Student: The target is a stress-response A/B barrel domain-containing protein from leotiomyceta.

Target sequence: MTLIHVVLFRFRPEVTAEHKATFVTELKKLKNLSCVKEGRLVVGGPSVTDPIERSKGFEFCLVSYHENIKALEEYQASKEHHWVTSTYMFPFKEDLCRFDFEVGADDEYMCNFTEIANCLSKVQDANGLNGVKSS

Starting minibinder: MKKLLKKFIKQDPDEVDEYAEKNLDGRIEVSLAYQELLDEVDPKSFLLSEEERREYVKENYPELSEEEKERLAKLMGYFKEKFTQI

Computed backbone of the complex, before any changes:
Amino acid sequence: MTLIHVVLFRFRPEVTAEHKATFVTELKKLKNLSCVKEGRLVVGGPSVTDPIERSKGFEFCLVSYHENIKALEEYQASKEHHWVTSTYMFPFKEDLCRFDFEVGADDEYMCNFTEIANCLSKVQDANGLNGVKSS
Amino acid sequence: MKKLLKKFIKQDPDEVDEYAEKNLDGRIEVSLAYQELLDEVDPKSFLLSEEERREYVKENYPELSEEEKERLAKLMGYFKEKFTQI
């Protein structure tokens, strides 16, 4: 089972670009927690949406993968998460938007890109593609 | 119990929230008090229900008065709401 956790971040106007970059750097480290499925945690931003108003003032987005709601709760209760949010986010945020959803069974395979890539590579090698085979 | 945490257990959560919303200095102080609490408690204690949290405080802070225990439990609930929702 896979649960996808999405958070959009909007900072107060006076918050510096340097602070935001530090926040993003520290937030990305949370991918190393065992409760983050396959280390899949991505932070993106600034938004490249055009016109930018469609982003509604949100500047950064986190997307993380978890086995289930219990793993997400462990993520949120971790010391690492507590520290990042209390140090760089809570005092400086203007707004947050959170959206969590479970991946349907038919789409679960798309949550294992490394495994899919490995299987594809093995198939290509086994078929010995014409004109590519060194022998 | 450290200095900022002692300060904020004397206040109702609504007063703490008002202090945090006043300006950046207030928000930083509230965040630091939260970090002081994290040095003293199991981080997973923030997964507890209101009832479980009151029992946690009774077990881990026997030296506090009954009023202080209640305020700490309420403050922990406030921190859960503010810091663990993302």
């Amino acid at each position: 089972m896979t649960l996808i956790h999405v958070v959009l971040f909007r900072f107060r106007p006076e918050v510096t670009a340097e602070h935001k970059a530090t926040f993003v750097t520290e937030l990305k480290k949370l991918k190393n927690l065992s409760c983050v499925k396959e280390g899949r945690l991505v932070v993106g931003g600034p938004s490249v949406t055009d016109p930018i108003e469609r982003s509604k003032g949100f500047e950064f987005c986190l997307v993380s993968y978890h086995e289930n709601i219990k793993a997400l709760e462990e993520y949120q209760a971790s010391k690492e998460h507590h520290w990042v949010t209390s140090t760089y986010m809570f005092p400086f945020k203007e707004d947050l938007c959170r959206f969590d959803f479970e991946v349907g069974a038919d789409d679960e395979y798309m949550c294992n890109f490394t495994e899919i890539a490995n299987c594809l590579s093995k198939v290509q090698d086994a078929n010995g593609l014409n004109g590519v085979k060194s022998s | 119990m450290k200095k900022l945490l002692k300060k904020f257990i004397k206040q109702d959560p609504d007063e703490v929230d008002e202090y945090a919303e006043k300006n950046l200095d207030g928000r930083i102080e509230v965040s630091l008090a939260y970090q002081e609490l994290l040095d003293e408690v199991d981080p997973k204690s923030f997964l507890l229900s209101e009832e479980e949290r009151r029992e946690y405080v009774k077990e881990n802070y026997p030296e506090l008065s009954e009023e202080e225990k209640e305020r700490l439990a309420k403050l922990m609930g406030y921190f859960k709401e503010k810091f663990t929702q993302i």

Tutor: All structures and effects on binding here are computed, not measured.

Student: What does A20L do in the binder's second helix?

Tutor: Predicted binding is about the same, so the starting design remains our template. Ala20 rests against target Phe90, whereas leucine finds no steady partner, and binder Ile86 picks up target Phe9. The alanine contact seems dispensable.

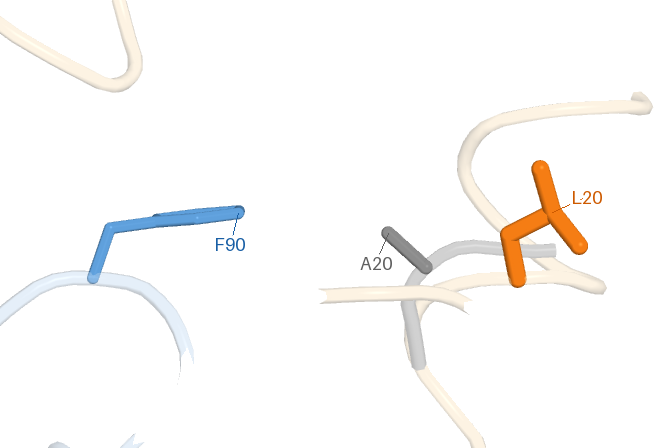
A20L beside target Phe90, with the old side chain gray, the new one orange and target residues blue. In every panel, a dashed line is a polar contact in that particular model; the description keeps to bonds found in a majority of the models.

Student: What about Q35L, L47H and I86T together?

Tutor: That variant underperforms in silico. Leu35 trades hydrogen bonds to target Ser86 and Thr87 for packing, His47 only grazes target Ala77, and the binder's Thr86 lacks isoleucine's contacts with target Val7 and Leu96. Both polar and nonpolar contacts go, so no single substitution can be blamed.

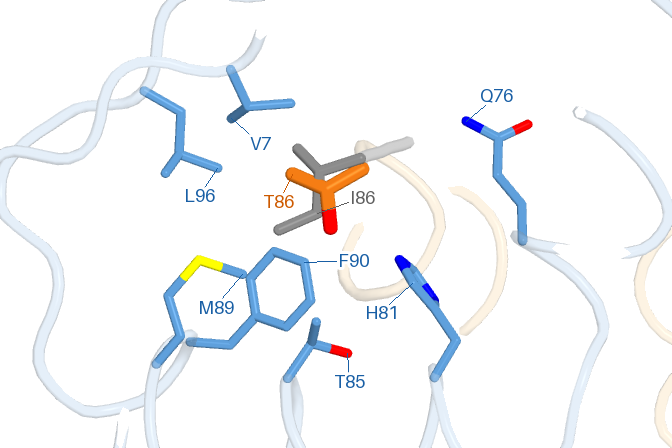
I86T among target Val7, His81, Met89 and Leu96.

Student: And L24Y with F46Y?

Tutor: The modelled interaction gets weaker. Tyr46 still lies against target His82, but Tyr24, in a loop, exchanges target Pro91 for Arg12. Binder Arg27 and Ile28 also lose contacts with that proline, suggesting that the larger ring unsettles its neighbours, though its effect isn't isolated.

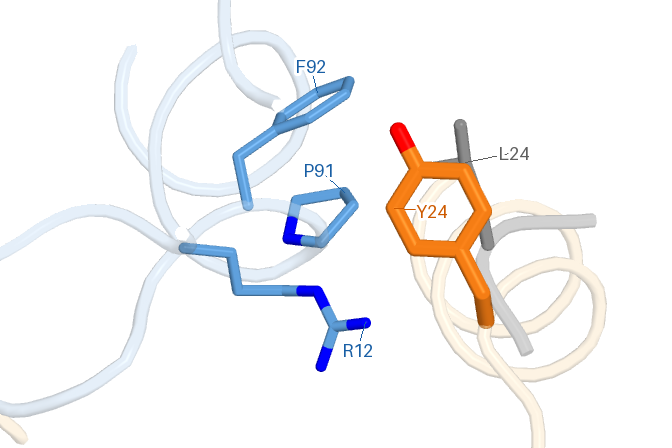
L24Y near target Arg12, Pro91 and Phe92.

Student: How does T84N fare in the binder's tail?

Tutor: It performs much like the template in silico and isn't kept. The residue leaves target His82 and forms backbone hydrogen bonds to target Gln76 and Arg98. Such bonds need no particular side chain, which may be why asparagine adds little.

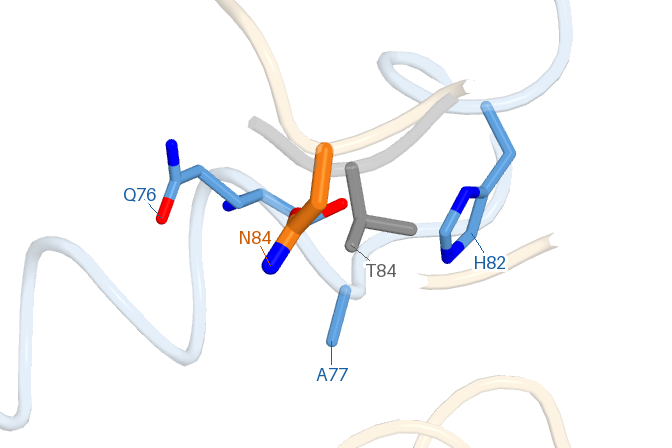
T84N with target Gln76, Ala77 and His82.

Student: Suppose we combine R27N, L38N and L47F.

Tutor: Predicted binding is weaker. In the third helix, Arg27 reaches target Arg12 and hydrogen-bonds to the backbone of target Pro91; the shorter asparagine only touches the proline. Asn38 retains target His82, and Phe47 meets target Gln76 and Ala77. Lost reach at position 27 is one plausible cause.

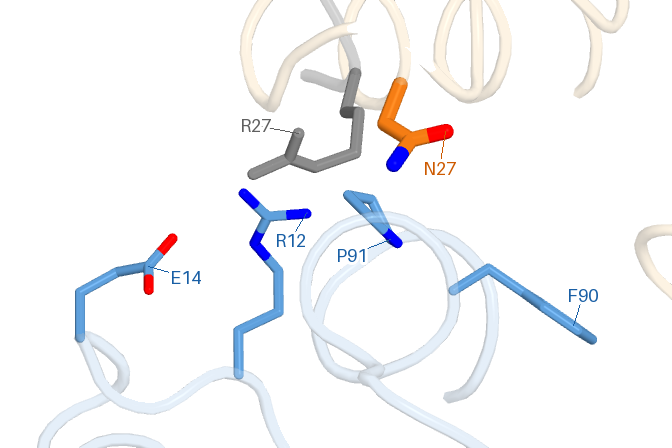
R27N near target Arg12, Phe90 and Pro91.

Student: What happens with I86A alone?

Tutor: The modelled interaction is essentially unchanged, and the template stays. The binder's last residue gives up target Val7 and Leu96, but keeps target Met89 and its backbone bond to target His81, adding another to Gln76. A large side chain appears optional here.

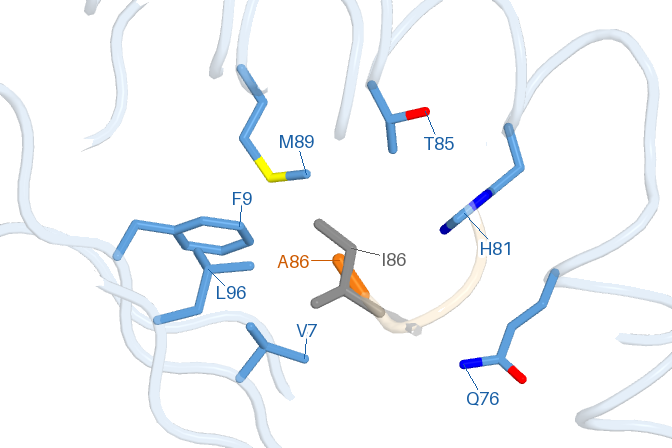
I86A among target Val7, Gln76, His81, Met89 and Leu96.

Student: And R27M with Q85R?

Tutor: This variant underperforms by a wide margin in silico, with no reliable placement on the target. Methionine cannot make arginine's side-chain hydrogen bonds, and Arg85 puts a positive charge where the binder's backbone met target Arg98. Either could matter, but there are no new contacts to judge by.

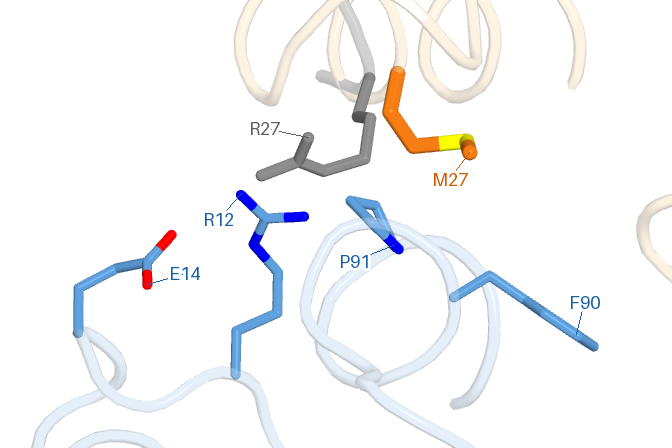
R27M with target Arg12, Phe90 and Pro91.

Student: What does the charge reversal K22E do?

Tutor: It leaves predicted binding about level and isn't adopted. Neither side chain steadily touches the target from this spot on the second helix, which probably explains the indifference.

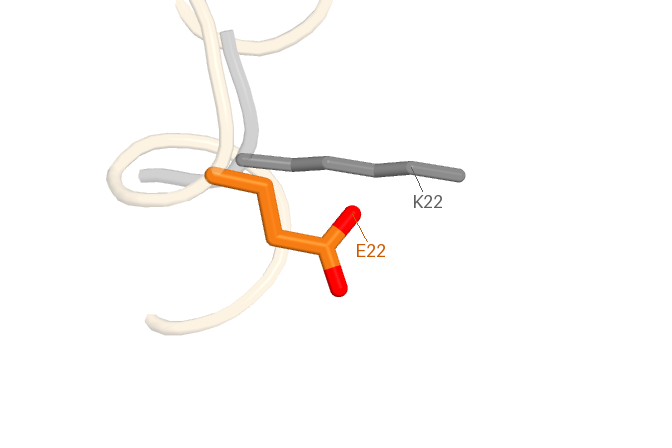
K22E, with no target residue close enough to draw.

Student: How about L24P?

Tutor: Predicted binding is stronger, and this becomes the template. Proline gives up leucine's contacts with target Pro91 and Phe92. Meanwhile, binder Arg27 moves its hydrogen bonding from the target backbone at Pro91 to Phe90 and Lys93. Proline restricts backbone motion, so it may help indirectly, shaping the loop that positions the arginine.

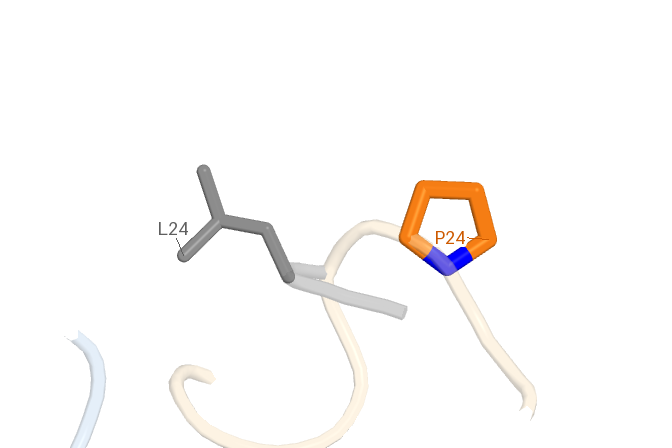
L24P, with the old binder laid onto the new pose and no target residue close enough to draw.

Student: What comes of L32K plus L47K?

Tutor: The pair underperforms the new template in silico. Position 32 has no steady target contact either way, while Lys47 keeps target Ala77 but loses Glu73. Leucine may fit that helical surface better, although an indirect effect from Lys32 is possible.

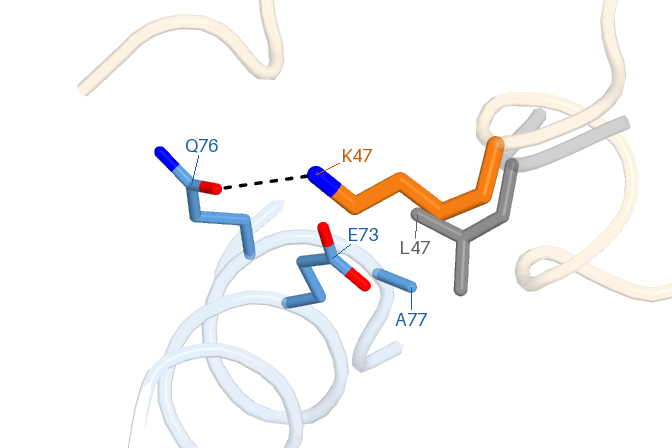
L47K beside target Glu73, Gln76 and Ala77.

Student: And two aromatic substitutions, K82F and I86Y?

Tutor: They make no appreciable difference to predicted binding, so neither is kept. Binder Phe82 contacts target Phe90, as lysine did. Tyr86 retains target Val7 and Leu96 and gains Arg98, but loses target Phe9, Thr85 and Met89. The extra bulk seems merely to redistribute contacts.

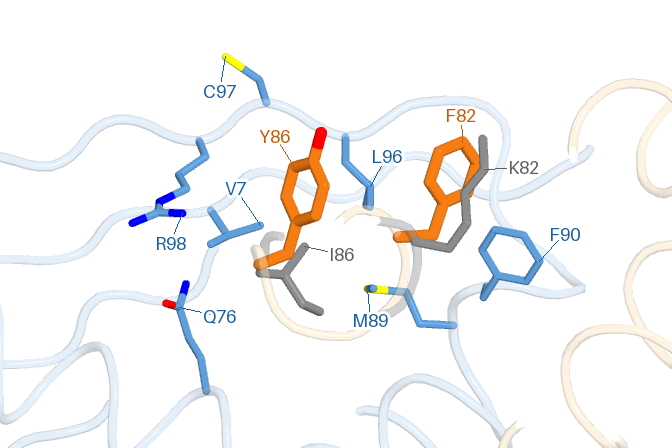
I86Y and K82F with target Val7, Phe90, Leu96 and Arg98.

Student: What about I28L, S31W and T84N?

Tutor: Predicted binding is far weaker, and no dependable pose emerges. Binder Ser31 had sat against target Ser86, hydrogen-bonding to its backbone, and tryptophan may not fit there. T84N was neutral earlier, but this variant cannot separate the three substitutions.

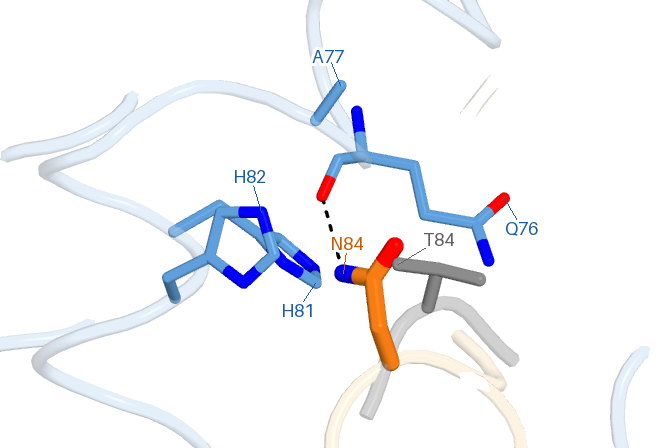
T84N near target Gln76, Ala77, His81 and His82.

Student: How does F83E do by itself?

Tutor: The modelled interaction gets much weaker. Phe83, in the binder's sixth helix, nestles against target Thr85, Ser86 and Phe90. Glutamate instead hydrogen-bonds to target His81 and Thr85, and binder Arg27 also loses hold of Phe90. New polar bonds apparently cannot replace an aromatic ring covering this partly nonpolar patch.

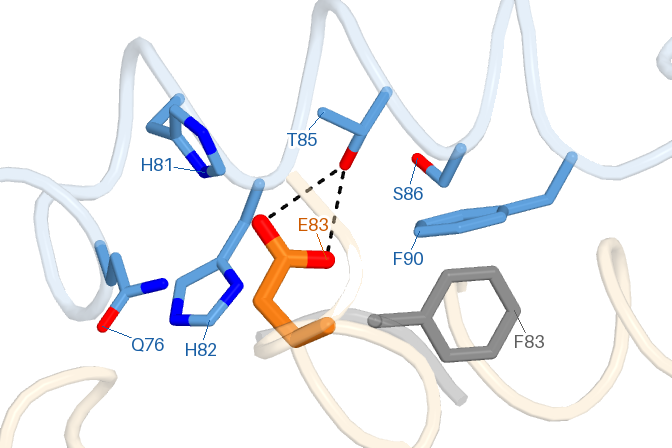
F83E among target His81, Thr85, Ser86 and Phe90.

Student: And Y34H with K82V?

Tutor: This variant outperforms the template in silico, and both substitutions carry forward. His34 keeps tyrosine's hydrogen bond and packing with target His82 while dropping target Ser86. Binder Val82 touches target Phe90, as lysine did. A compact nonpolar residue may suit that ring, but the contacts don't clearly explain the gain.

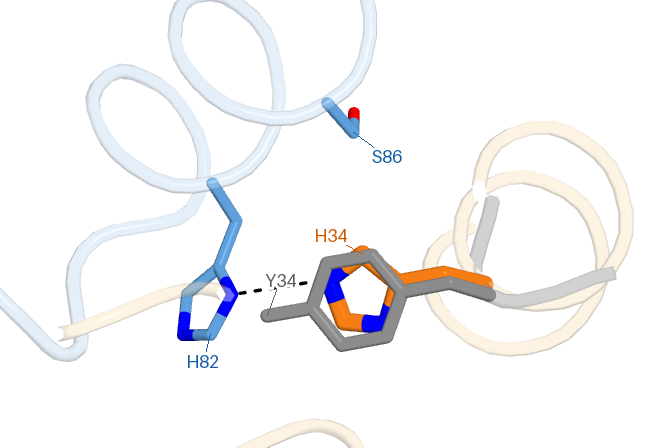
Y34H beside target His82 and Ser86.

Student: From there, what do H34Q and T84N do?

Tutor: They weaken predicted binding. Gln34 keeps target His82 and adds a hydrogen bond to target Ser86, while Asn84 adds one to His82. The contacts offer no obvious cause. Perhaps a ring fits better at position 34, or the new bonds fail to repay the cost of displacing water.

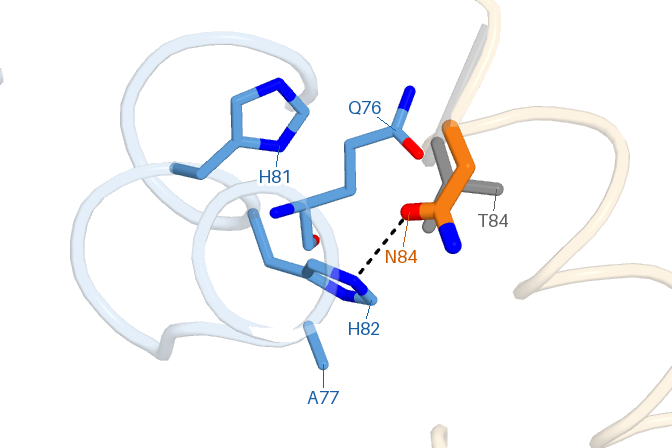
T84N with target Gln76, Ala77, His81 and His82.

Student: What about D17S, E21D and I28L?

Tutor: In silico, the combination underperforms. Position 17 has no steady partner before or after, the shorter Asp21 loses a faint contact with target Arg12, and Leu28 keeps target Pro91. The tail's backbone bond to target His5 shifts to Gln76. These small differences leave the cause unclear.

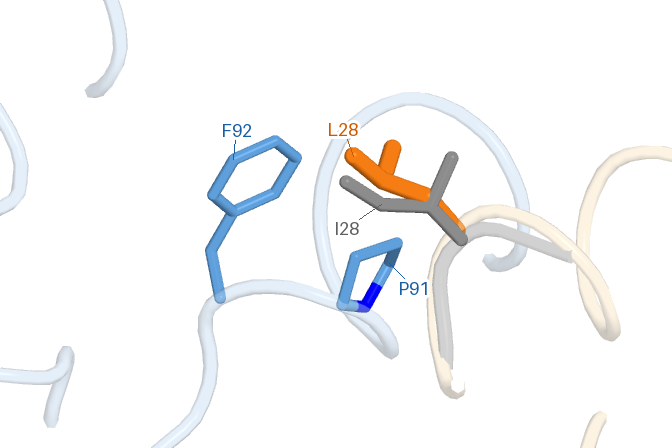
I28L near target Pro91 and Phe92.

Student: And I28L with K44Q and Y61M?

Tutor: The modelled interaction gets stronger, so all three enter the template. Lys44 had no steady partner, but Gln44 lies against target Ala77 and hydrogen-bonds to the target backbone at Glu74 and Ala77. Neighbouring binder Pro43 gains a backbone bond to target His82. Leu28 only brushes target Pro91, and Met61 makes no lasting contact. Glutamine's amide plausibly anchors the fourth helix, though no variant tests it alone.

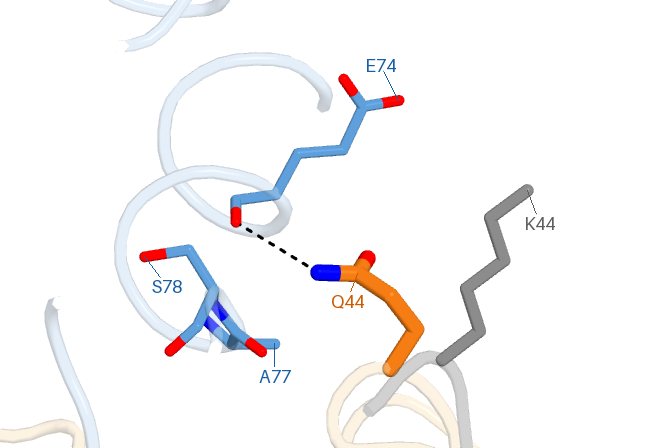
K44Q beside target Glu74, Ala77 and Ser78.

Student: How do R27K, L28F and F83M fare?

Tutor: Predicted binding is much weaker. Lys27 preserves the charge but loses the hydrogen bonds to the target backbone at Phe90 and Lys93. Met83 leaves the phenylalanine's patch for target Ala77 and His82, while Phe28 hardly reaches target Pro91. Conservative-looking substitutions may have removed two anchors at once.

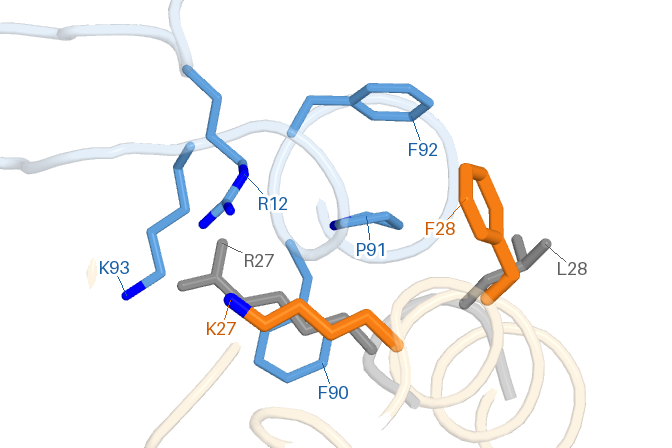
R27K and L28F with target Arg12, Phe90, Pro91 and Lys93.

Student: What does S31F do?

Tutor: It underperforms heavily in silico. Phenylalanine still touches target Ser86 but cannot make serine's hydrogen bond, and binder Arg27 loses its bonds to target Phe90 and Lys93. As suspected with tryptophan, bulk here probably pushes the helix out of position.

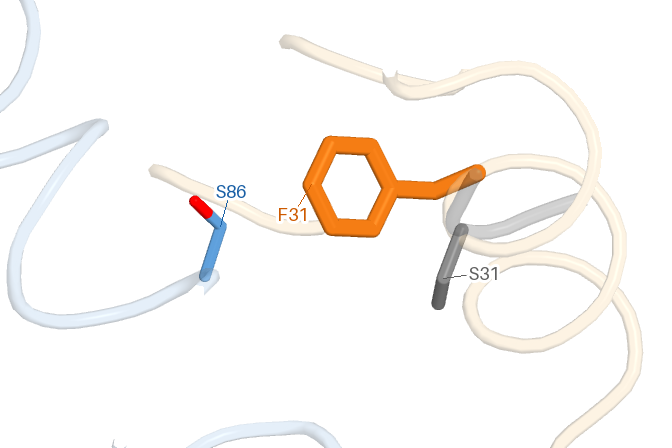
S31F beside target Ser86, with the old binder laid onto the new pose.

Student: Which design is best overall?

Tutor: The template carrying L24P, I28L, Y34H, K44Q, Y61M and K82V. Its predicted binding is far stronger than the starting design's, and its interface is modelled with confidence.

Final sequence: MKKLLKKFIKQDPDEVDEYAEKNPDGRLEVSLAHQELLDEVDPQSFLLSEEERREYVKENMPELSEEEKERLAKLMGYFKEVFTQI

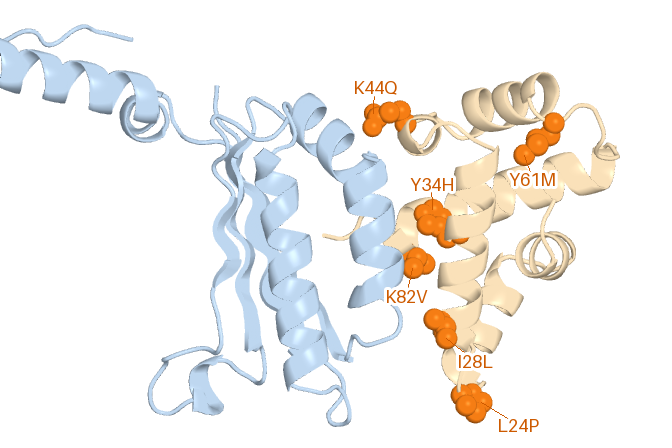
The final complex, with the target pale blue, the binder pale orange and side chains that differ from the start as orange spheres.

Student: So what does this target want from a binder?

Tutor: The predictions favor a close fit along the target's stretch from Thr85 to Lys93. The clearest evidence supports aromatic Phe83 and small, hydrogen-bonding Ser31 on the binder. Arg27, reaching the target backbone, also looks important, although it changes only alongside other residues. Proline at 24 seems to support it.

Combined substitutions suggest further preferences: histidine at 34 against target His82, glutamine at 35 and 44 for hydrogen bonds, leucine at 47 against target Glu73 and Ala77, and valine at 82 beside target Phe90. The binder's last residue is more tolerant.

The predictions disfavor bulk at 31, negative charge at 83 and, less certainly, replacing arginine at 27. Extra hydrogen bonds alone don't ensure stronger modelled binding, particularly when they come at the expense of aromatic packing.